Client: The target is an acyl carrier protein from Bacteroidota: MERNEIQLIVNGFLVEEFEINENLINPEARLIEDLGISSLDFVDIVVIIEKEFGFKVKREEITQIRTLKDMYVYIENRI

My starting design is an 81-residue minibinder: NLSSEEEKELLEELKAKTKQKQDSIVENIGKKLTKDEKYAVVRAFASVAKEIMKDYHSEEIEKEFADALLDFAPRLMALNQ

The predicted pose of the binder on its target:
């Protein structure tokens, strides 16, 4: 799966599941500060990632995911 | 109408009760759940926690609920099949 497909899937669930404004979506957007993603939203995101991409997310790895680009890279490195 | 101290104590009690329920699910029900049902249980806890947090303004407590769920989910998912 290529990077652009990962981006389409991730951006899609952010807009549809978390009602994030498409205009705020860019690789440098900070998930918490710019997109308003809460700590509890991250629980849902972990679930969605595991279901969509088929790998287990480790709790200690979540802290490295701060921007949207971090999330794309995190997923890309594990599939 | 609860004081700030009473609200904090209530939330701590709620966190403890939530943990007890999560442990019980892992111990007594988790092996009978499909993978999709396990994820649905985790998301249900997250949904309830979000609803509770609408009335309270505490990123620290919200993070504590989230951390508990991130501990619970792999324990539930590790149960067979």
């Amino acid at each position: 799966m290529e990077r652009n497909e990962i981006q389409l899937i991730v951006n899609g669930f952010l807009v549809e599941e978390f009602e994030i404004n498409e205009n705020l979506i860019n690789p440098e957007a900070r998930l918490i500060e710019d997109l308003g993603i809460s700590s509890l939203d991250f629980v849902d995101i972990v679930v969605i990632i595991e279901k969509e991409f088929g790998f287990k997310v480790k709790r200690e790895e979540i802290t490295q995911i701060r921007t949207l680009k971090d999330m794309y890279v995190y997923i890309e490195n594990r599939i | 109408n609860l004081s700030s101290e009473e609200e904090k104590e209530l939330l701590e009690e709620l966190k403890a009760k939530t943990k007890q329920k999560q442990d019980s699910i892992v111990e007594n029900i988790g092996k009978k759940l499909t993978k999709d049902e396990k994820y649905a249980v985790v998301r249900a806890f997250a949904s309830v926690a979000k609803e509770i947090m609408k009335d309270y303004h505490s990123e620290e407590i919200e993070k504590e609920f989230a951390d508990a769920l991130l501990d619970f989910a792999p324990r539930l998912m590790a149960l067979n099949q």

How does it sit on the target?

Consultant: Every structure and effect here is predicted by a model, with no binding measured. The binder uses its second and third helices. On helix 2, R43 forms salt bridges with target E17 and D44, and K50 with target D41 and D44. Binder Y39 lies against target V47, E50 and K51, hydrogen bonding to E50, while binder V42, A46 and A49 meet target V47, V43 and L40 respectively.

On helix 3, E62 hydrogen bonds to target S38, A66 sits against target S39 and L40, and L69 and L70 cover target V43. Binder D67 and D71 pair with target R59.

Client: Taking that as the baseline, is the R43L, L70I mutant a stronger or weaker binder?

Consultant: Far weaker, by prediction. Binder R43 pairs with target E17 and D44, and binder L70 touches target V43, R59 and I62, but the mutant cannot be placed reliably. Losing a positive charge beside acidic residues is a plausible cause, though the reshaped side chain at 70 may contribute.

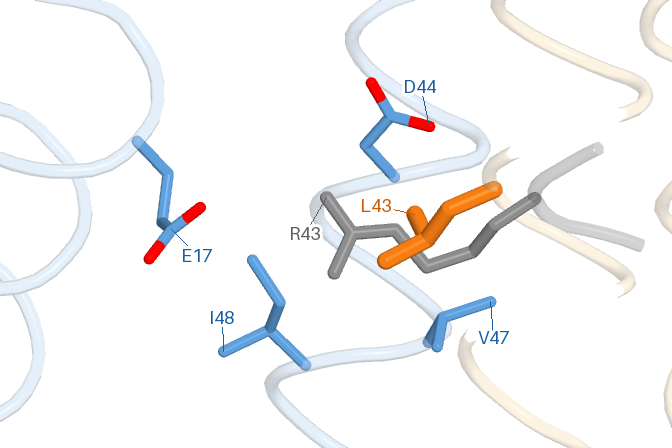
R43L with target E17, D44, V47 and I48, showing the old side chain in gray, the new in orange and target residues in blue. Only one of the repeated predictions is pictured each time, with dashes for its possible hydrogen bonds; only those that persist from model to model count as bonds in the text.

Client: What do you predict for target engagement with A46T and E59K?

Consultant: Probably weaker engagement. Binder A46 touches target V43; the larger threonine also reaches target D44, while binder Y39 loses its hydrogen bond to target E50. Binder position 59, on helix 3, makes no lasting contact either way. Threonine may nudge helix 2, but this pair cannot separate the changes.

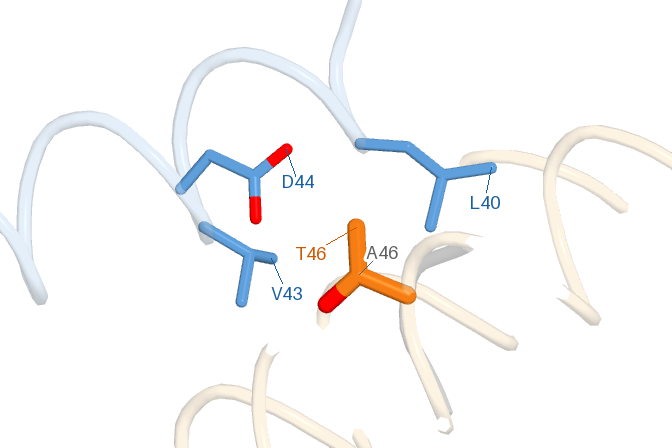
A46T with target L40, V43 and D44.

Client: Does K8R hurt binding?

Consultant: No, it is predicted to help, and it joins the baseline. Neither lysine nor arginine at this helix 1 position holds a contact with the target. Binder R43 newly touches target I48, but the contacts don't explain how such a remote change helps.

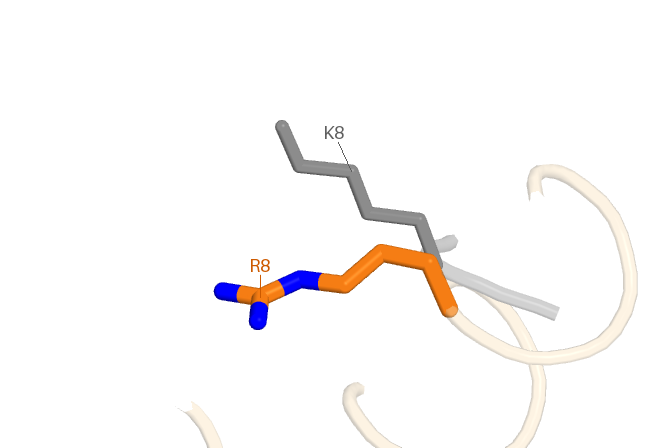
K8R, with no target residue close enough to draw.

Client: Is A46T on its own stronger or weaker than that baseline?

Consultant: Weaker, in the model. Threonine keeps the contact with target V43 and adds a hydrogen bond to target D44. However, binder Y39 lets go of target E50, and binder R43 of target I48. The branched side chain seems to gain its local bond at the expense of the fit further along the helix.

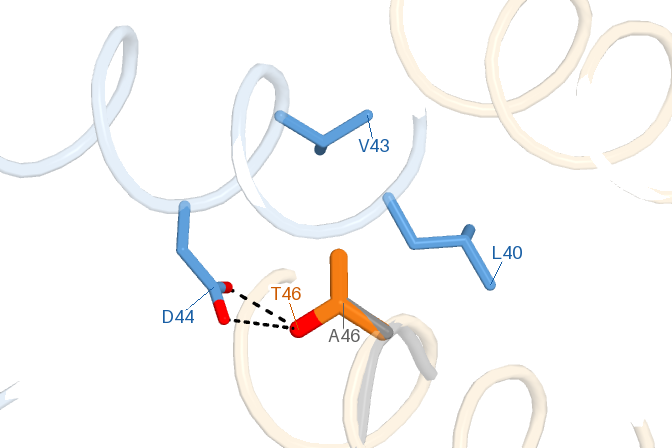
A46T beside target L40, V43 and D44.

Client: What should Y39A with F65D do to engagement?

Consultant: Probably weaken it greatly. No dependable bound arrangement emerges. Alanine removes the ring that lies against target V47, E50 and K51. Binder F65, on helix 3, only grazes target L40, so a charge there may instead disturb the binder's own packing. Either change could be responsible.

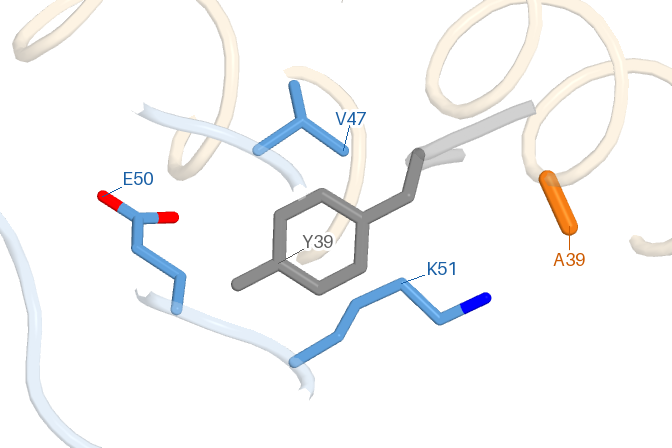
Y39A laid onto the earlier design's pose, with target V47, E50 and K51.

Client: Do Q20E and V41I hurt binding?

Consultant: Yes, they hurt predicted binding. Binder positions 20, on helix 1, and 41, on helix 2, have no persistent target contact before or after, so the interface offers no explanation.

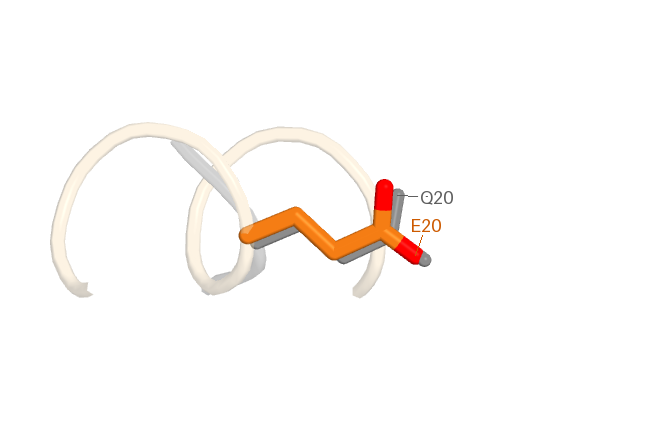
Q20E, with no target residue near enough to show.

Client: Is the S58Q mutant stronger or weaker?

Consultant: Neither; it is computed to be about on par, and the baseline stays. This binder loop position does not engage the target with either polar side chain.

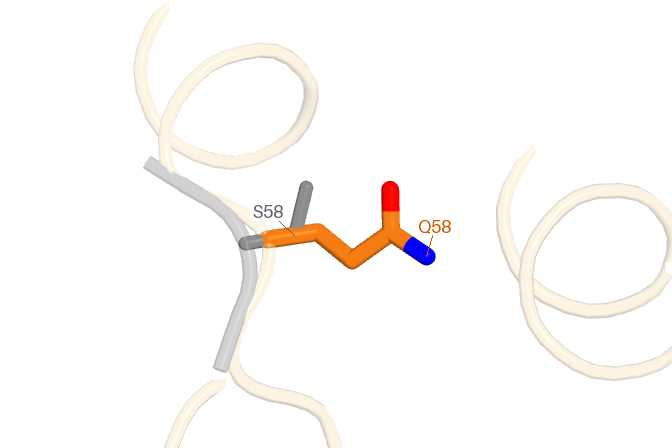
S58Q, with no target residue within drawing range.

Client: Predict the consequence of A49S with D71L.

Consultant: Probably no change in engagement, and neither is kept. Serine, still small, touches target L40 as alanine does. Leucine trades the salt bridge to target R59 for a packing contact with it. Binder L70 gains target V46, while binder D67 stops nestling against R59. The gains and losses may simply balance.

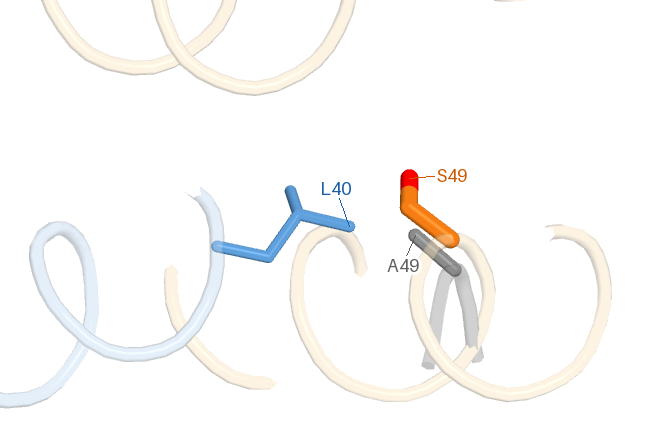
A49S with target L40.

Client: Does A66H hurt binding?

Consultant: Yes, modelled binding suffers badly. Binder A66 fits against target S39 and L40, and with histidine the binder finds no convincing placement. The likely reason is that a space suited to a methyl group cannot take a ring.

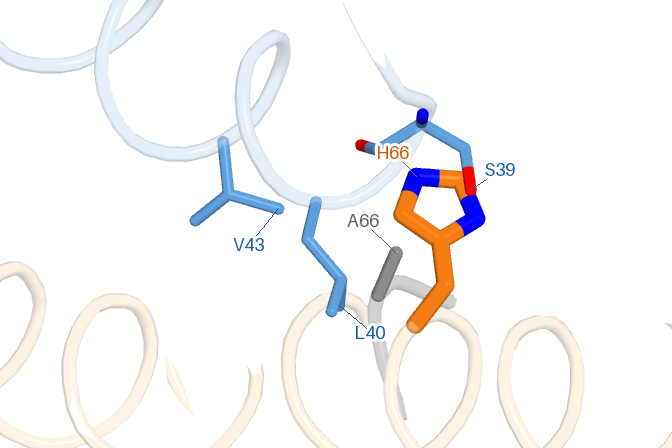
A66H with target S39, L40 and V43.

Client: Is the Y39D, D67N mutant stronger or weaker than the baseline?

Consultant: Far weaker, by prediction. Aspartate at binder 39 still touches target V47 but loses E50 and K51, and it brings a negative charge toward E50. Neutral asparagine at binder 67 gives up the salt bridge to target R59 and only brushes it. Both helices lose contacts, so the blame cannot be assigned.

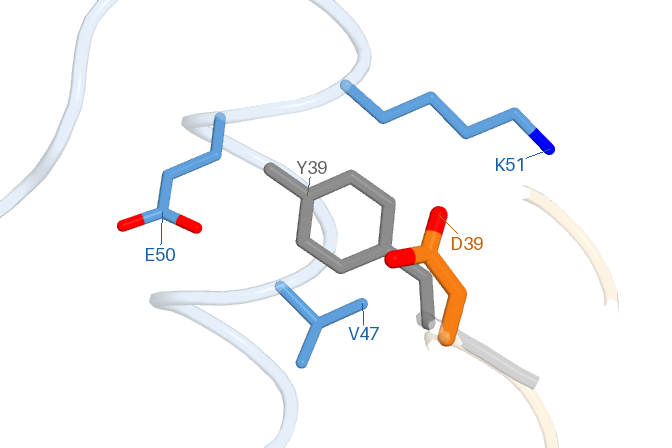
Y39D with target V47, E50 and K51.

Client: What do you expect from V42N with F65L?

Consultant: Probably much weaker engagement. The mutant has no reliable docked position. Binder V42 meets target V47, a hydrophobic pairing that a polar amide should suit poorly. Binder F65 hardly reaches target L40, but shrinking it could matter within the binder.

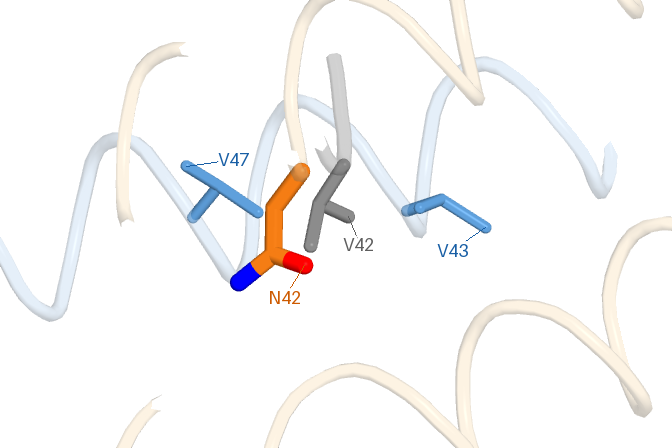
V42N with target V43 and V47.

Client: Do E62L and A66K hurt binding?

Consultant: Yes, severely, according to the model, which cannot settle on a complex. Leucine cannot make the side-chain hydrogen bond that binder E62 forms with target S38. Lysine puts a long, charged chain where alanine meets target S39 and L40. Crowding would agree with A66H, though E62L may add to the damage.

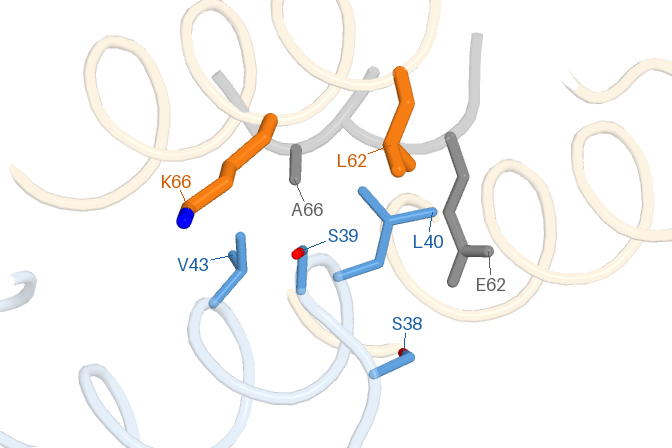
A66K and E62L with target S38, S39, L40 and V43.

Client: Is L69K with D71S stronger or weaker?

Consultant: Predicted to be far weaker, with no trustworthy placement. Lysine brings a charge to where binder L69 covers the hydrophobic target V43, and serine removes the salt bridge to target R59. The mutant containing D71L tolerates losing that bridge, so I suspect L69K, although it is not isolated.

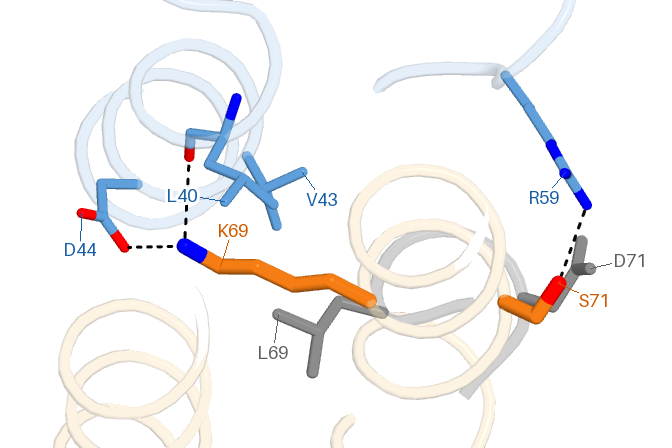
L69K and D71S with target L40, V43, D44 and R59.

Client: How would Y39I with R43Y affect engagement?

Consultant: It probably becomes much weaker. Isoleucine keeps target V47 but loses E50 and K51. Tyrosine at binder 43 rests on target D44 and V47, without arginine's salt bridges to E17 and D44. Elsewhere, binder L70 and M77 gain target V46 and E50 respectively, while binder A46 loses target V43 and binder D71 its bridge to target R59. The added packing apparently cannot replace what is lost.

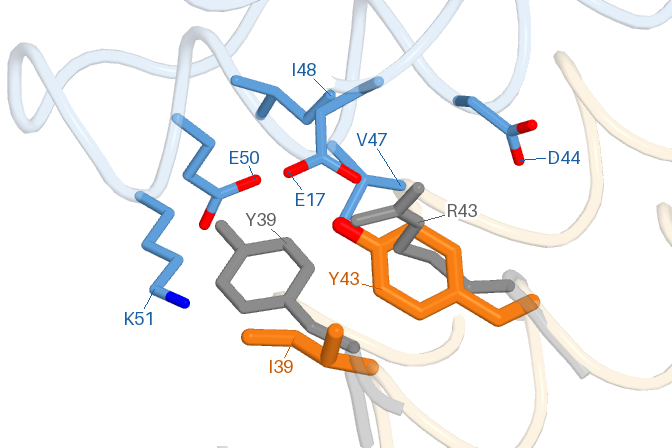
R43Y and Y39I with target E17, D44, V47, I48, E50 and K51.

Client: Does A46T with P74S hurt binding?

Consultant: No, the pair is predicted to help, and both enter the baseline. Threonine again adds target D44 to V43. On helix 3, serine hydrogen bonds to target K56, where proline has no stable contact. Binder M53 gains target L40 and binder L70 gains target V46, although binder D67 releases target R59.

Since A46T alone does worse on the same baseline, P74S appears to make the difference, perhaps through its new bond or by freeing the helix of a proline. Whether threonine helps in its company is unknown.

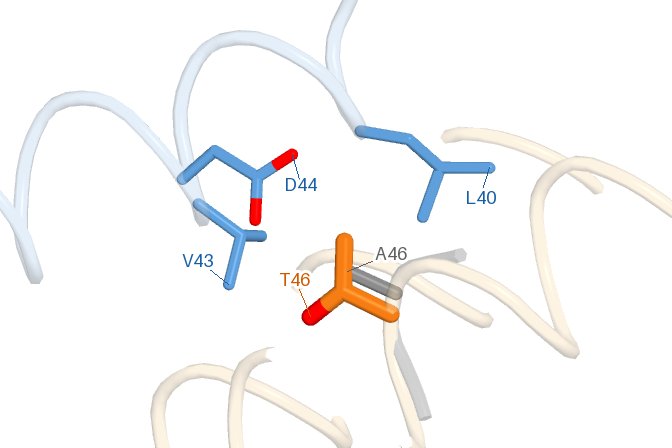
A46T shown with target L40, V43 and D44.

Client: Is A66R stronger or weaker than this baseline?

Consultant: Far weaker, as modelled. Arginine keeps target S39 but loses L40. Binder Y39 parts from target E50, and binder R43 loses its salt bridge to target D44. A new bridge from binder D36 to target K51 and a hydrogen bond from binder T46 to target D44 don't compensate. As with histidine and lysine, bulk here seems to unseat the binder.

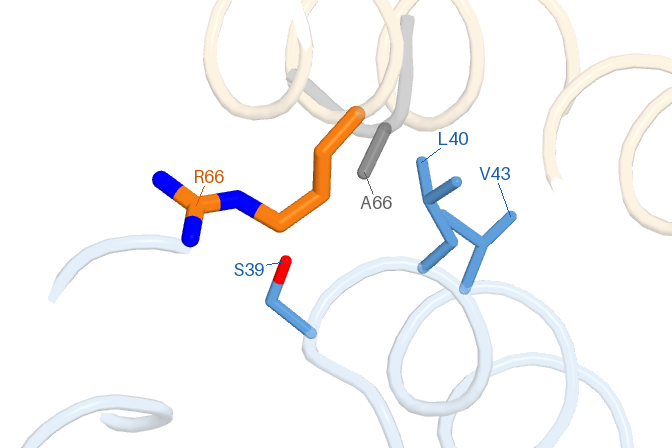
A66R with target S39, L40 and V43.

Client: What is your prediction for V41T?

Consultant: Probably weaker engagement. Neither residue holds a target contact, yet binder Y39 loses target E50 and binder M53 loses target L40, while binder T46 gains a hydrogen bond to target D44. Valine may help position helix 2 from within the binder, which would also fit the mutant containing V41I.

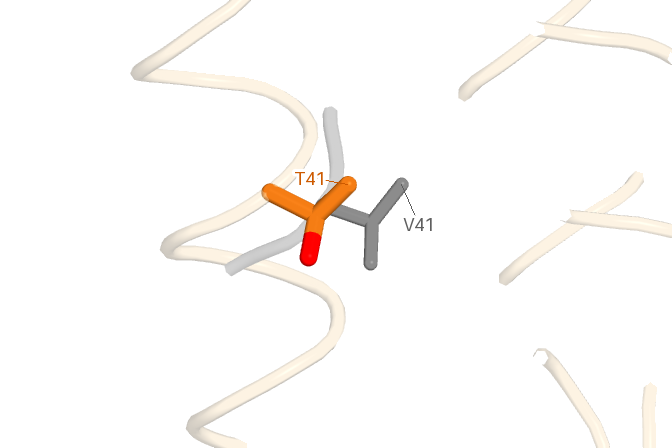
V41T, with no target residue close enough to appear.

Client: Do K35R and A73L hurt binding?

Consultant: No, they improve predicted binding, and both are carried forward. Binder position 35, on helix 2, stays without a regular target contact. On helix 3, leucine reaches target V47, which alanine does not. Extra hydrophobic cover is the likelier explanation, but neither change is seen alone.

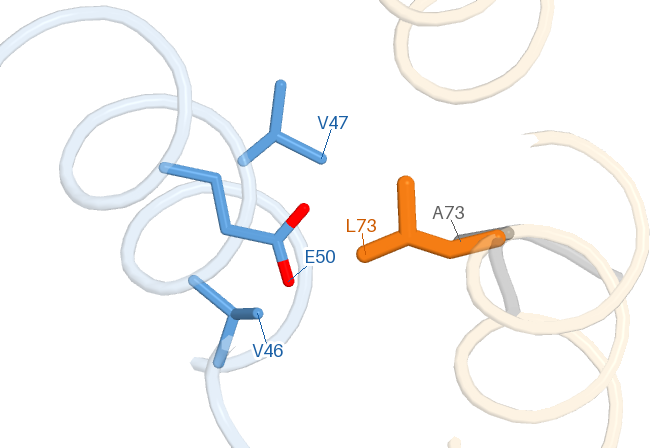
A73L with target V46, V47 and E50.

Client: Is the K32G, L79V mutant stronger or weaker?

Consultant: Neither; expected binding is about level, so the baseline stands. Binder position 32 is on helix 1 and 79 is in a loop, and neither keeps hold of the target before or after.

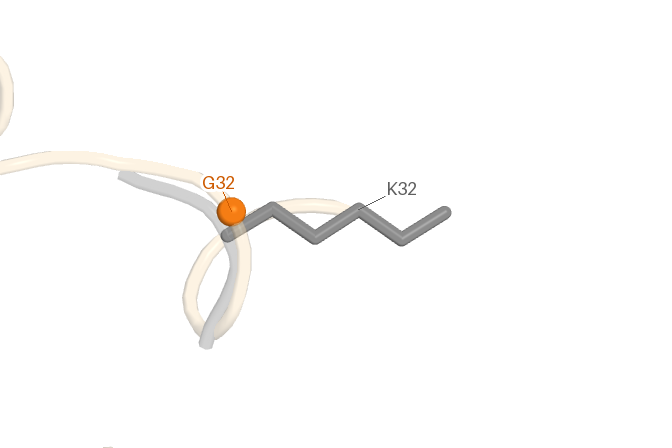
K32G, with no target residue near enough to draw.

Client: Which design is best overall?

Consultant: The one carrying K8R, K35R, A46T, A73L and P74S. It is predicted to bind far better than the start, and its interface is modelled with confidence.

Its sequence is: NLSSEEERELLEELKAKTKQKQDSIVENIGKKLTRDEKYAVVRAFTSVAKEIMKDYHSEEIEKEFADALLDFLSRLMALNQ

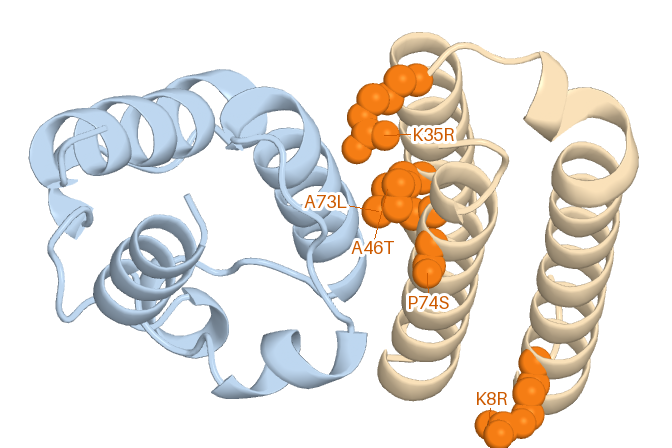
The whole final complex, with the target pale blue, the binder pale orange and side chains that differ from the start as orange spheres.

Client: What does this target want from a binder?

Consultant: The predictions favor hydrophobic cover over target L40, V43, V46 and V47, bordered by matching charges and hydrogen bonds. Binder V42, M53, L69, L70 and L73 supply that cover, with small residues at 49 and especially 66, where alanine is preferred.

Around it, they favor long, positive side chains at binder 43 and 50, facing target E17, D41 and D44, and a tyrosine at binder 39 to span target V47, E50 and K51. Binder E62 and S74 offer hydrogen bonds to target S38 and K56. Salt bridges to target R59 look more negotiable, since binder D67 and D71 each lose theirs in a mutant that does no worse.

The predictions argue against bulk at binder 66, threonine at 41, and threonine at 46 without P74S. From paired changes, and so less certainly, they also argue against polar or charged residues at binder 42 and 69, and against giving up the ring at 39 or the positive charge at 43.